# Designing a minibinder against a DinB family protein

The target is a DinB family protein from Actinomycetes.

Target sequence: MTAVAGGAGTAGGPLRSGGVTPPRNRPPGVADERTQLVGWLDLQRALVHYKCEGLAEEDAHRALLPTSPDMTVAGLVNHLRWVEHCWFDVLFLGRPADGNPQFGADAAADPRVGDTPLAQLLDEYARQCAASNAIVAAADLDDLGRNAEYGADGLTLRWILLHLVEEVARHVGHLDLLREQLDGTTGYY

Starting binder: MKLDLEELEKMTMKELFKKAKEVAKANGGKLSPEAIRQFREAAQYKSDAWFFSDPIIIFLEKYQ

Predicted complex (target, then binder):
């Protein structure tokens, strides 16, 4: 549990990684569309971090599904980083796809992270999520994607945000099951 | 323009995007329902069942 209380005197917060985890708050039940879309997406992003809290490093790299060996906690975190980059940097803004494995010779490579520490993967994910949010903050929900090469010029930012909520939530469900199998940890929040 | 599914299945994702655009251009800017099904089938071999590439699915819908 990583809720942050205001005020001085709270010591020894839930987990250590250099401070508080991102808040796991649902958006307000009554709010404008942008606040709700960004709020729901930020919740799913926060749940990715939550499901990784306290996991042993070796367990983060264990393949539990014989027919899906790339389905690991570490692989999912890296995949989600590149999903964010794909949709916001490449497809919405029209930036070059260079360096994103989803556009490379082997699109199945993005969950293959070798021995990269989970903490590094989470840090890279958090940085990409912050960059994604900066892109969203600078645009209107009705703006179309700029990448015509990959068809994003037929999609609004609104559509992209909804898809990201869908995709991150689905993968959080995968993380739920992997985490329980690895060390028995459960819990939605 | 004729489609060879075996050839499509060997393409990288980037090659599939290029091929789909080429076929659409040769067909008045659209892909037939059959061509769309073939591109979708070829794309599913580029990732396992849990990491299926959404960008090509969206791309193909542009040409319906």
């Amino acid at each position: 549990m990583t809720a942050v209380a205001g005020g001085a005197g709270t010591a020894g917060g839930p987990l250590r990684s250099g401070g508080v985890t991102p808040p796991r708050n649902r958006p307000p039940g009554v709010a404008d569309e942008r606040t709700q879309l960004v709020g729901w997406l930020d919740l799913q992003r926060a749940l990715v971090h939550y499901k990784c809290e306290g996991l042993a490093e070796e367990d983060a790299h264990r393949a539990l599904l014989p027919t899906s060996p790339d389905m690991t906690v570490a692989g999912l975190v890296n995949h989600l980083r590149w999903v964010e980059h794909c949709w916001f940097d490449v497809l919405f803004l029209g930036r070059p796809a260079d360096g994103n494995p989803q556009f490379g010779a082997d699109a199945a490579a993005d969950p293959r992270v070798g021995d990269t520490p989970l903490a590094q993967l989470l840090d890279e994910y958090a940085r990409q999520c912050a960059a994604s949010n900066a892109i969203v903050a600078a645009a209107d929900l009705d703006d179309l994607g700029r990448n015509a090469e990959y068809g994003a010029d037929g999609l609004t930012l609104r559509w992209i945000l909804l898809h990201l909520v869908e995709e991150v939530a689905r993968h959080v469900g995968h993380l739920d099951l992997l985490r329980e199998q690895l060390d028995g940890t459960t819990g939605y929040y | 323009m004729k489609l060879d599914l075996e050839e499509l299945e060997k393409m990288t994702m980037k090659e599939l995007f290029k091929k789909a655009k080429e076929v659409a251009k040769a067909n008045g800017g659209k892909l037939s329902p059959e061509a769309i099904r073939q591109f979708r089938e070829a794309a599913q071999y580029k990732s396992d069942a849990w990491f299926f590439s959404d960008p090509i699915i969206i791309f193909l819908e542009k040409y319906q």

All structures and effects described here are computed, not measured in experiments.

## Round 1: S47R and I58V

Which way do S47R and I58V move binding? The binder's Ser47 rests against the target's Ala108, and its Ile58 against the target's Trp87, Leu155 and Trp159.

Predicted binding improves, and this variant becomes the working design. Arg47 hydrogen-bonds to the backbone of target Ala107 and forms a salt bridge with Asp110, while the smaller Val58 keeps Leu155 and Trp159. The new polar contacts may explain the gain, but neither substitution is tested alone.

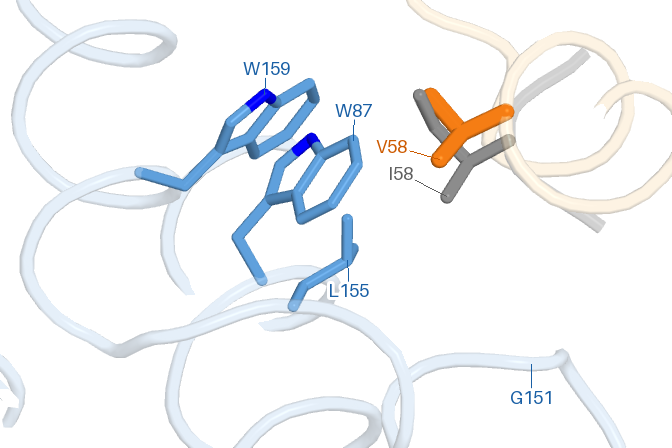
I58V beside target Trp87, Leu155 and Trp159, with the old side chain gray, the new one orange and target residues blue. Here and below, any dashes link polar atoms that lie close in one sampled model; the text goes by what most predictions agree on, which may be fewer bonds.

## Round 2: L3I and K14R

Do L3I and K14R impair binding? The binder's Leu3 has no lasting target contact, and its helical Lys14 only grazes the target's Glu149 and Tyr150.

No, predicted binding is about the same, and the working design stays. Ile3 remains uninvolved. Arg14 pairs with target Glu149 and lies against Tyr150, but Arg47 loses its salt bridge, perhaps cancelling the benefit.

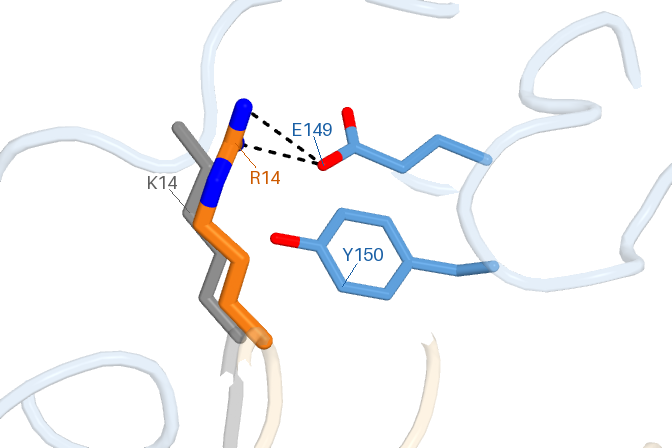
K14R beside target Glu149 and Tyr150.

## Round 3: R47L, D48A and F59W

Are R47L, D48A and F59W a help, a hindrance or neither? In the binder's loop, Arg47 holds target Ala107 and Asp110, and Asp48 hydrogen-bonds to target Ser68. The binder's helical Phe59 meets target Tyr150 and Gly151.

They are a predicted hindrance and are dropped. The variant cannot be placed reliably on the target. Leucine and alanine lack the polar groups those loop contacts need, a plausible cause, though the bulkier tryptophan could also contribute.

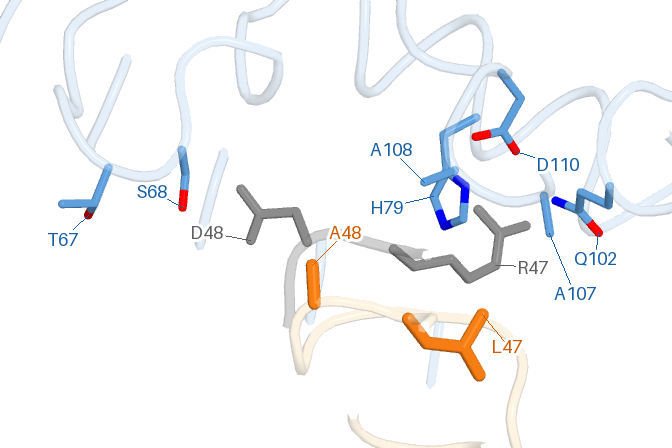
R47L and D48A near target Ser68, Ala107 and Asp110.

## Round 4: M13L, K21H and S53L

Should we expect M13L, K21H and S53L to boost binding? The binder's Met13 brushes the target around Phe103, its Lys21 hydrogen-bonds to the backbone of target Glu149, and its Ser53 skims target Gln102 and Glu167.

No, a decline is predicted, so the working design stands. No dependable binding mode emerges. Histidine may be too short to replace lysine's hydrogen bond, but the cause cannot be isolated.

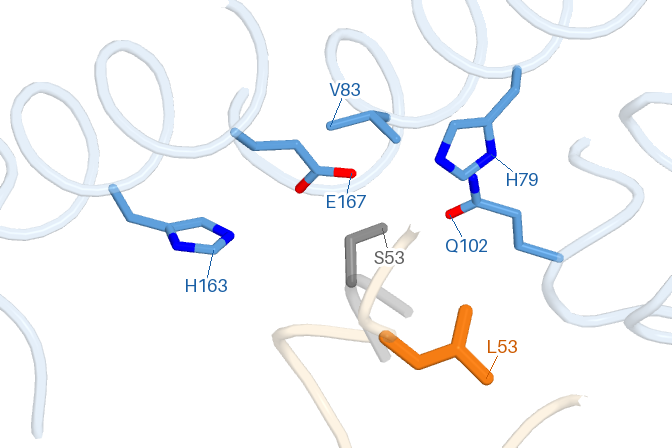
S53L, laid onto the earlier design's pose, near target Gln102, His163 and Glu167.

## Round 5: T12F, K46R and F51M

In which direction do T12F, K46R and F51M shift binding? The binder's Thr12 touches target Gly104 and Ala105, and its Lys46 touches target Ala107. Its Phe51 nestles among the target's Asp70, Met71, Leu76, His79 and Pro111.

Predicted binding deteriorates sharply, and the variant, whose placement is uncertain, is discarded. Flexible methionine may fill the largely hydrophobic pocket less well than a flat ring, and phenylalanine may crowd position 12.

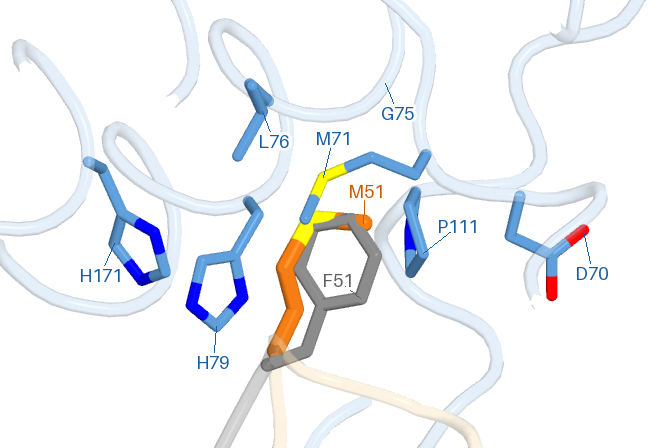
F51M among target Met71, Leu76, His79 and Pro111.

## Round 6: K14R and F52P

Is binding impaired by K14R with F52P? The binder's Lys14 lightly touches target Glu149 and Tyr150, while its loop residue Phe52 has no regular partner.

No, binding is predicted to stay much as it was, and neither substitution is kept. Arg14 now pairs with target Asp98 and leans on Phe103 and Tyr150, Met13 reaches target Gln102, and Pro52 stays uninvolved. Extra contacts need not bring a predicted gain.

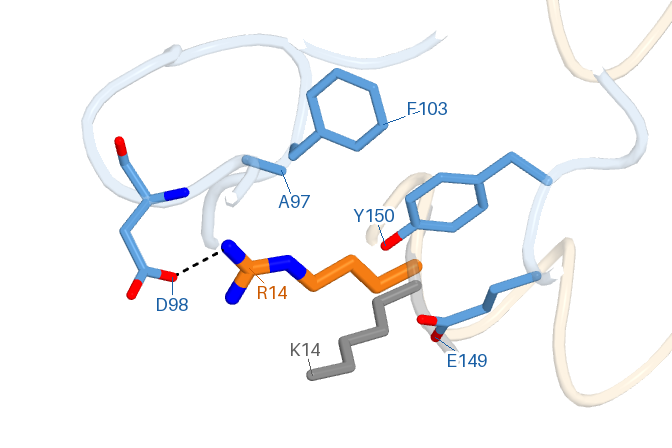
K14R near target Asp98, Phe103 and Tyr150.

## Round 7: F51L and P55R

What is the verdict on F51L and P55R? The binder's Phe51 fills the pocket around target Leu76, and its helical Pro55 sits against target Trp87 and Leu91.

The pair is a predicted hindrance and is rejected. The modelled complex is too uncertain to show contacts. Leucine gives up the aromatic ring, and arginine brings charge to a hydrophobic patch; either could be responsible.

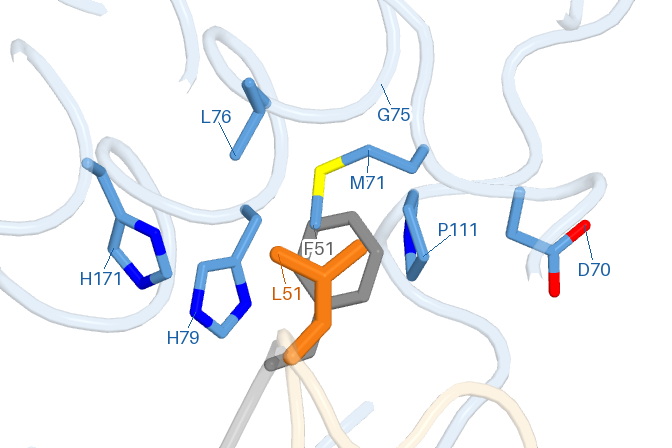
F51L among target Met71, Leu76, His79 and Pro111.

## Round 8: W50R and F59Y

Is a boost likely from W50R and F59Y? The binder's Trp50 lies against target Met71 and His174, and its Phe59 against target Tyr150 and Gly151.

No, expect a decline in modelled binding; the working design is unchanged. The variant finds no convincing position. Arginine may be a poor replacement for a ring beside methionine and histidine, though the added hydroxyl at 59 could matter too.

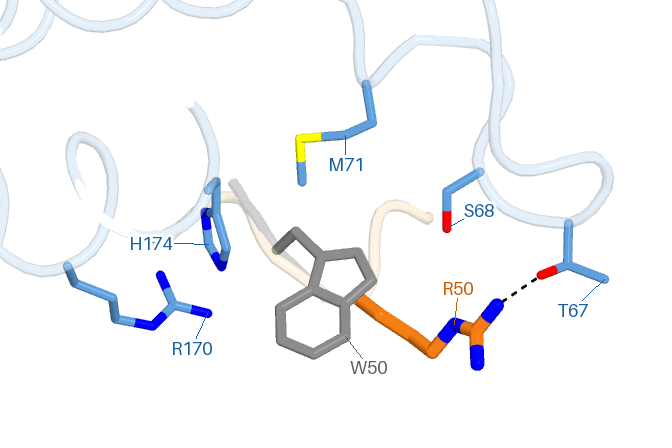
W50R near target Ser68, Met71 and His174.

## Round 9: T12S and A49P

Which way does binding go with T12S and A49P? The binder's Thr12 rests on target Gly104 and Ala105, while its loop residue Ala49 makes no lasting contact.

Predicted binding improves, and both substitutions enter the working design. Ser12 just brushes target Gly104, and Pro49 target Thr67. The binder's Tyr45 settles on target Ala107 and Ala108, hydrogen-bonding to the Ala107 backbone, while Arg47 loses its polar contacts. Proline may stiffen the loop in a useful shape.

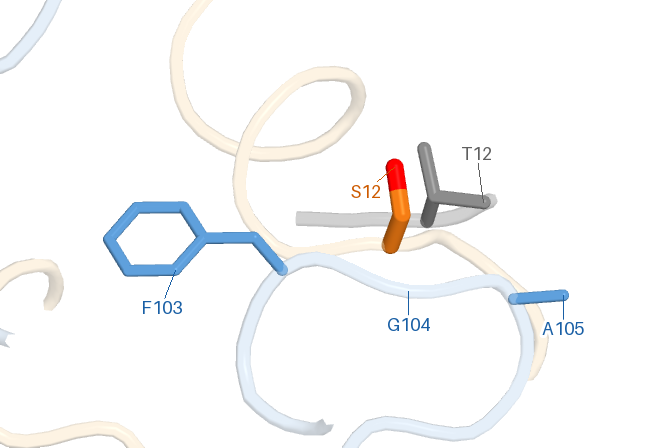
T12S beside target Phe103, Gly104 and Ala105.

## Round 10: K14R, S53F and Q64E

Do K14R, S53F and Q64E weaken binding? The binder's Lys14 grazes target Glu149 and Tyr150, its Ser53 grazes target Ala107, and its terminal Gln64 has no steady partner.

No, they improve predicted binding and are carried forward. Phe53 packs against target Cys86, Gln102 and Phe103, Arg14 engages target Asp98 and Phe103, and Glu64 stays free. Arg47 regains its polar contacts, while Lys21 and Tyr45 lose backbone hydrogen bonds.

Since earlier K14R variants were neutral, the new ring is the likeliest contributor. Leucine at 53 accompanied a decline, so hydrophobicity alone may not suffice.

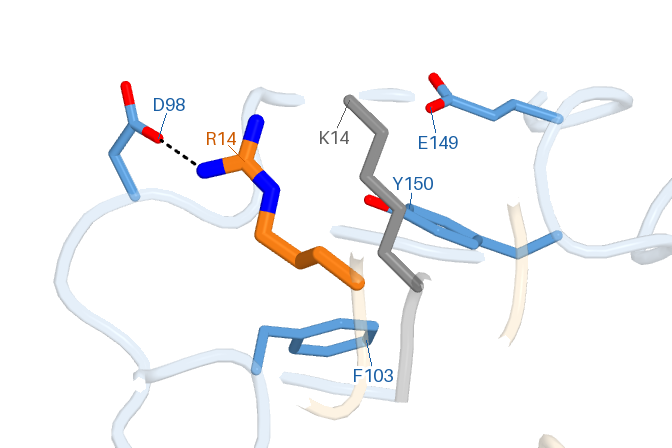
K14R near target Asp98, Phe103 and Tyr150.

## Round 11: R47P and K62H

Do R47P and K62H help, hinder or do neither? The binder's Arg47 contacts target Ala107, Ala108 and Asp110, and its helical Lys62 forms a salt bridge with target Asp153.

They hinder predicted binding severely and are dropped. Pro47 touches target Pro69 instead, and His62 has no partner, although Lys21 recovers its hydrogen bond. Losing positive charges beside target aspartates probably hurts, and proline may also distort the loop.

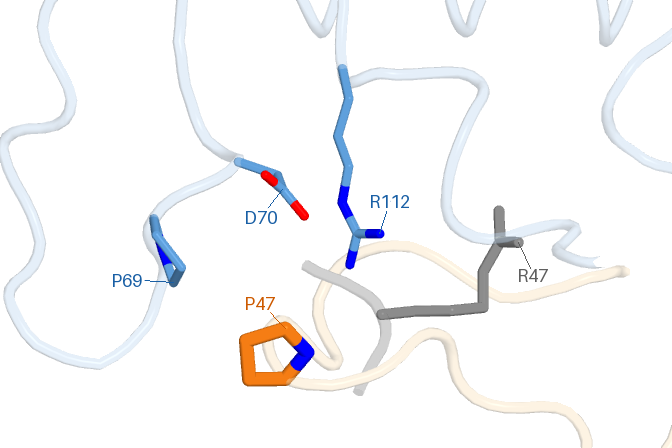
R47P, with the old binder laid onto the new pose, near target Pro69, Asp70 and Arg112.

## Round 12: K46G and W50Y

Should K46G and W50Y be expected to boost binding? The binder's Lys46 skims target Ala108 and Arg112. Its Trp50 hydrogen-bonds to target Ser68 and rests on Met71 and His174.

Yes, a boost is predicted, giving a new working design. Tyr50 packs against target Leu65, Ser68, Met71 and His174. Gly46 makes no steady contact, but neighbouring Tyr45 gains target His79 and Ala107. Lys21 regains its hydrogen bond, while Arg47 loses its own and Arg14 leaves target Asp98 and Phe103. The smaller ring may fit better, and glycine may let the loop settle.

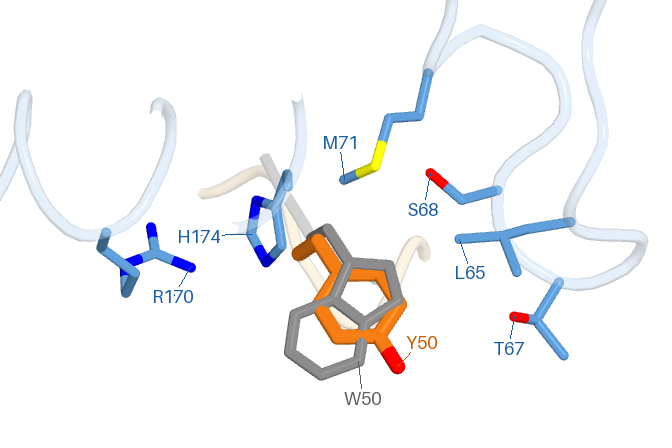
W50Y among target Leu65, Ser68, Met71 and His174.

## Round 13: K25E and F52P

In which direction do K25E and F52P take binding? The binder's helical Lys25 has no regular target contact, and its Phe52 only brushes target Arg170.

Predicted binding deteriorates, so the working design stays. Neither new residue engages the target. Arg14 and Arg47 gain contacts, but Tyr45 leaves target His79 and Ala107, and Lys21 loses its hydrogen bond. The effect seems indirect, and F52P belonged to a neutral pair earlier, so the cause is unclear.

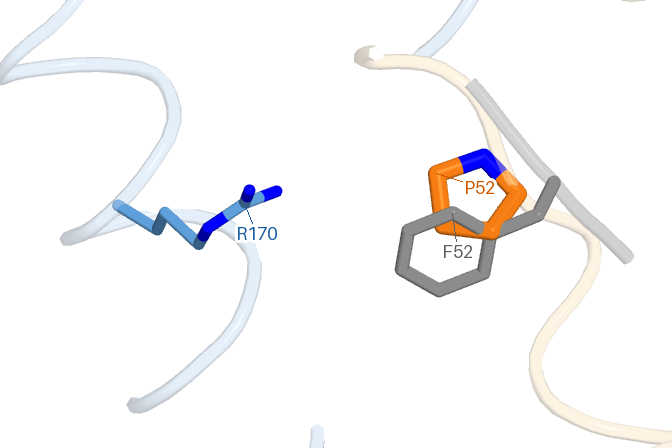
F52P beside target Arg170.

## Round 14: D48E and F51W

Does binding suffer with D48E and F51W? The binder's Asp48 hydrogen-bonds to target Ser68, and its Phe51 sits among target Met71, Leu76, His79 and Pro111.

Yes, predicted binding is badly impaired, and the pair is discarded. Glu48 hydrogen-bonds to the backbone of target Asp70 but approaches its negative charge. Trp51 keeps the pocket and adds target His171, while Tyr45 loses its hold on His79, Ala107 and Ala108. Repulsion and crowding may outweigh the salt bridges gained by binder Arg14 and Lys62.

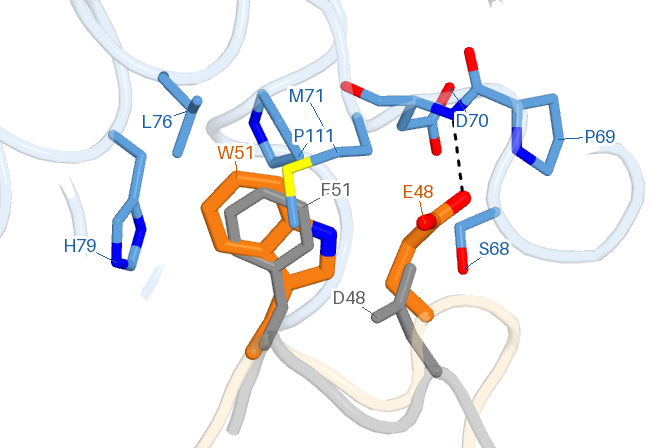
F51W and D48E near target Ser68, Asp70, Met71 and His79.

## Round 15: R14E and F52M

Are R14E and F52M a help, a hindrance or neither? The binder's Arg14 pairs with target Glu149, and its Phe52 grazes target Arg170.

They are a predicted hindrance and are not kept. Glu14 merely brushes target Phe103 and Tyr150, and Met52 target His79. Asp48 moves toward target Asp70, and Lys21 and Tyr45 lose contacts. Reversing the charge beside an acidic target residue is a plausible cause.

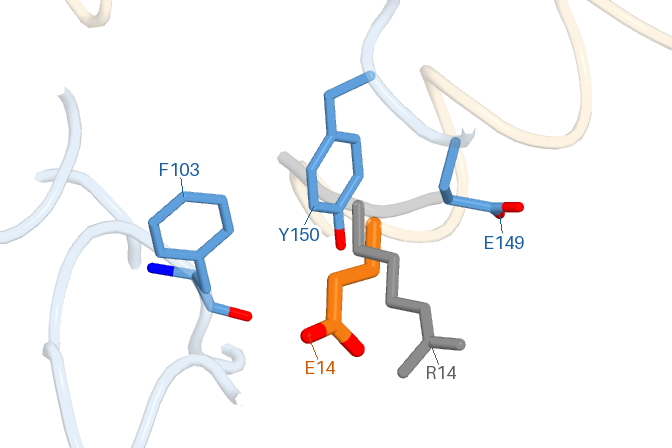
R14E near target Phe103, Glu149 and Tyr150.

## What this target wants

The best design comes from round 12 and is predicted to bind far better than the start, with a confidently modelled interface. It carries T12S, K14R, K46G, S47R, A49P, W50Y, S53F, I58V and Q64E.

Final binder: MKLDLEELEKMSMRELFKKAKEVAKANGGKLSPEAIRQFREAAQYGRDPYFFFDPIIVFLEKYE

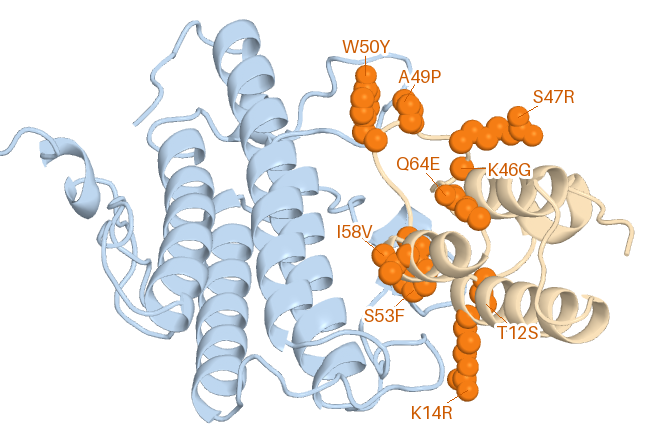
The final complex, with the target pale blue, the binder pale orange and side chains that differ from the start as orange spheres.

The predictions favor an aromatic-rich binder loop: Tyr45 against target His79 and Ala107, Tyr50 against Met71 and His174, Phe51 in the Leu76 pocket, and Phe53 against Gln102 and Phe103. In the adjoining helix, compact nonpolar Pro55 and Val58 cover the target's patch of Trp87, Leu91, Leu155 and Trp159, while the binder's Phe17, on another helix, meets target Tyr150.

Among polar binder residues, they favor a short Asp48 for target Ser68 and positive Arg14 and Lys21 near target Glu149. Asp54 hydrogen-bonds to target His163 but is never varied. Arg47 and Lys62 seem worth keeping, although their salt bridges come and go.

The predictions argue against replacing Phe51, putting arginine at 50 or 55, adding bulk at 12, or bringing acidic side chains toward target Asp70 and Glu149. Because every round combines substitutions, these preferences for individual positions remain inferences.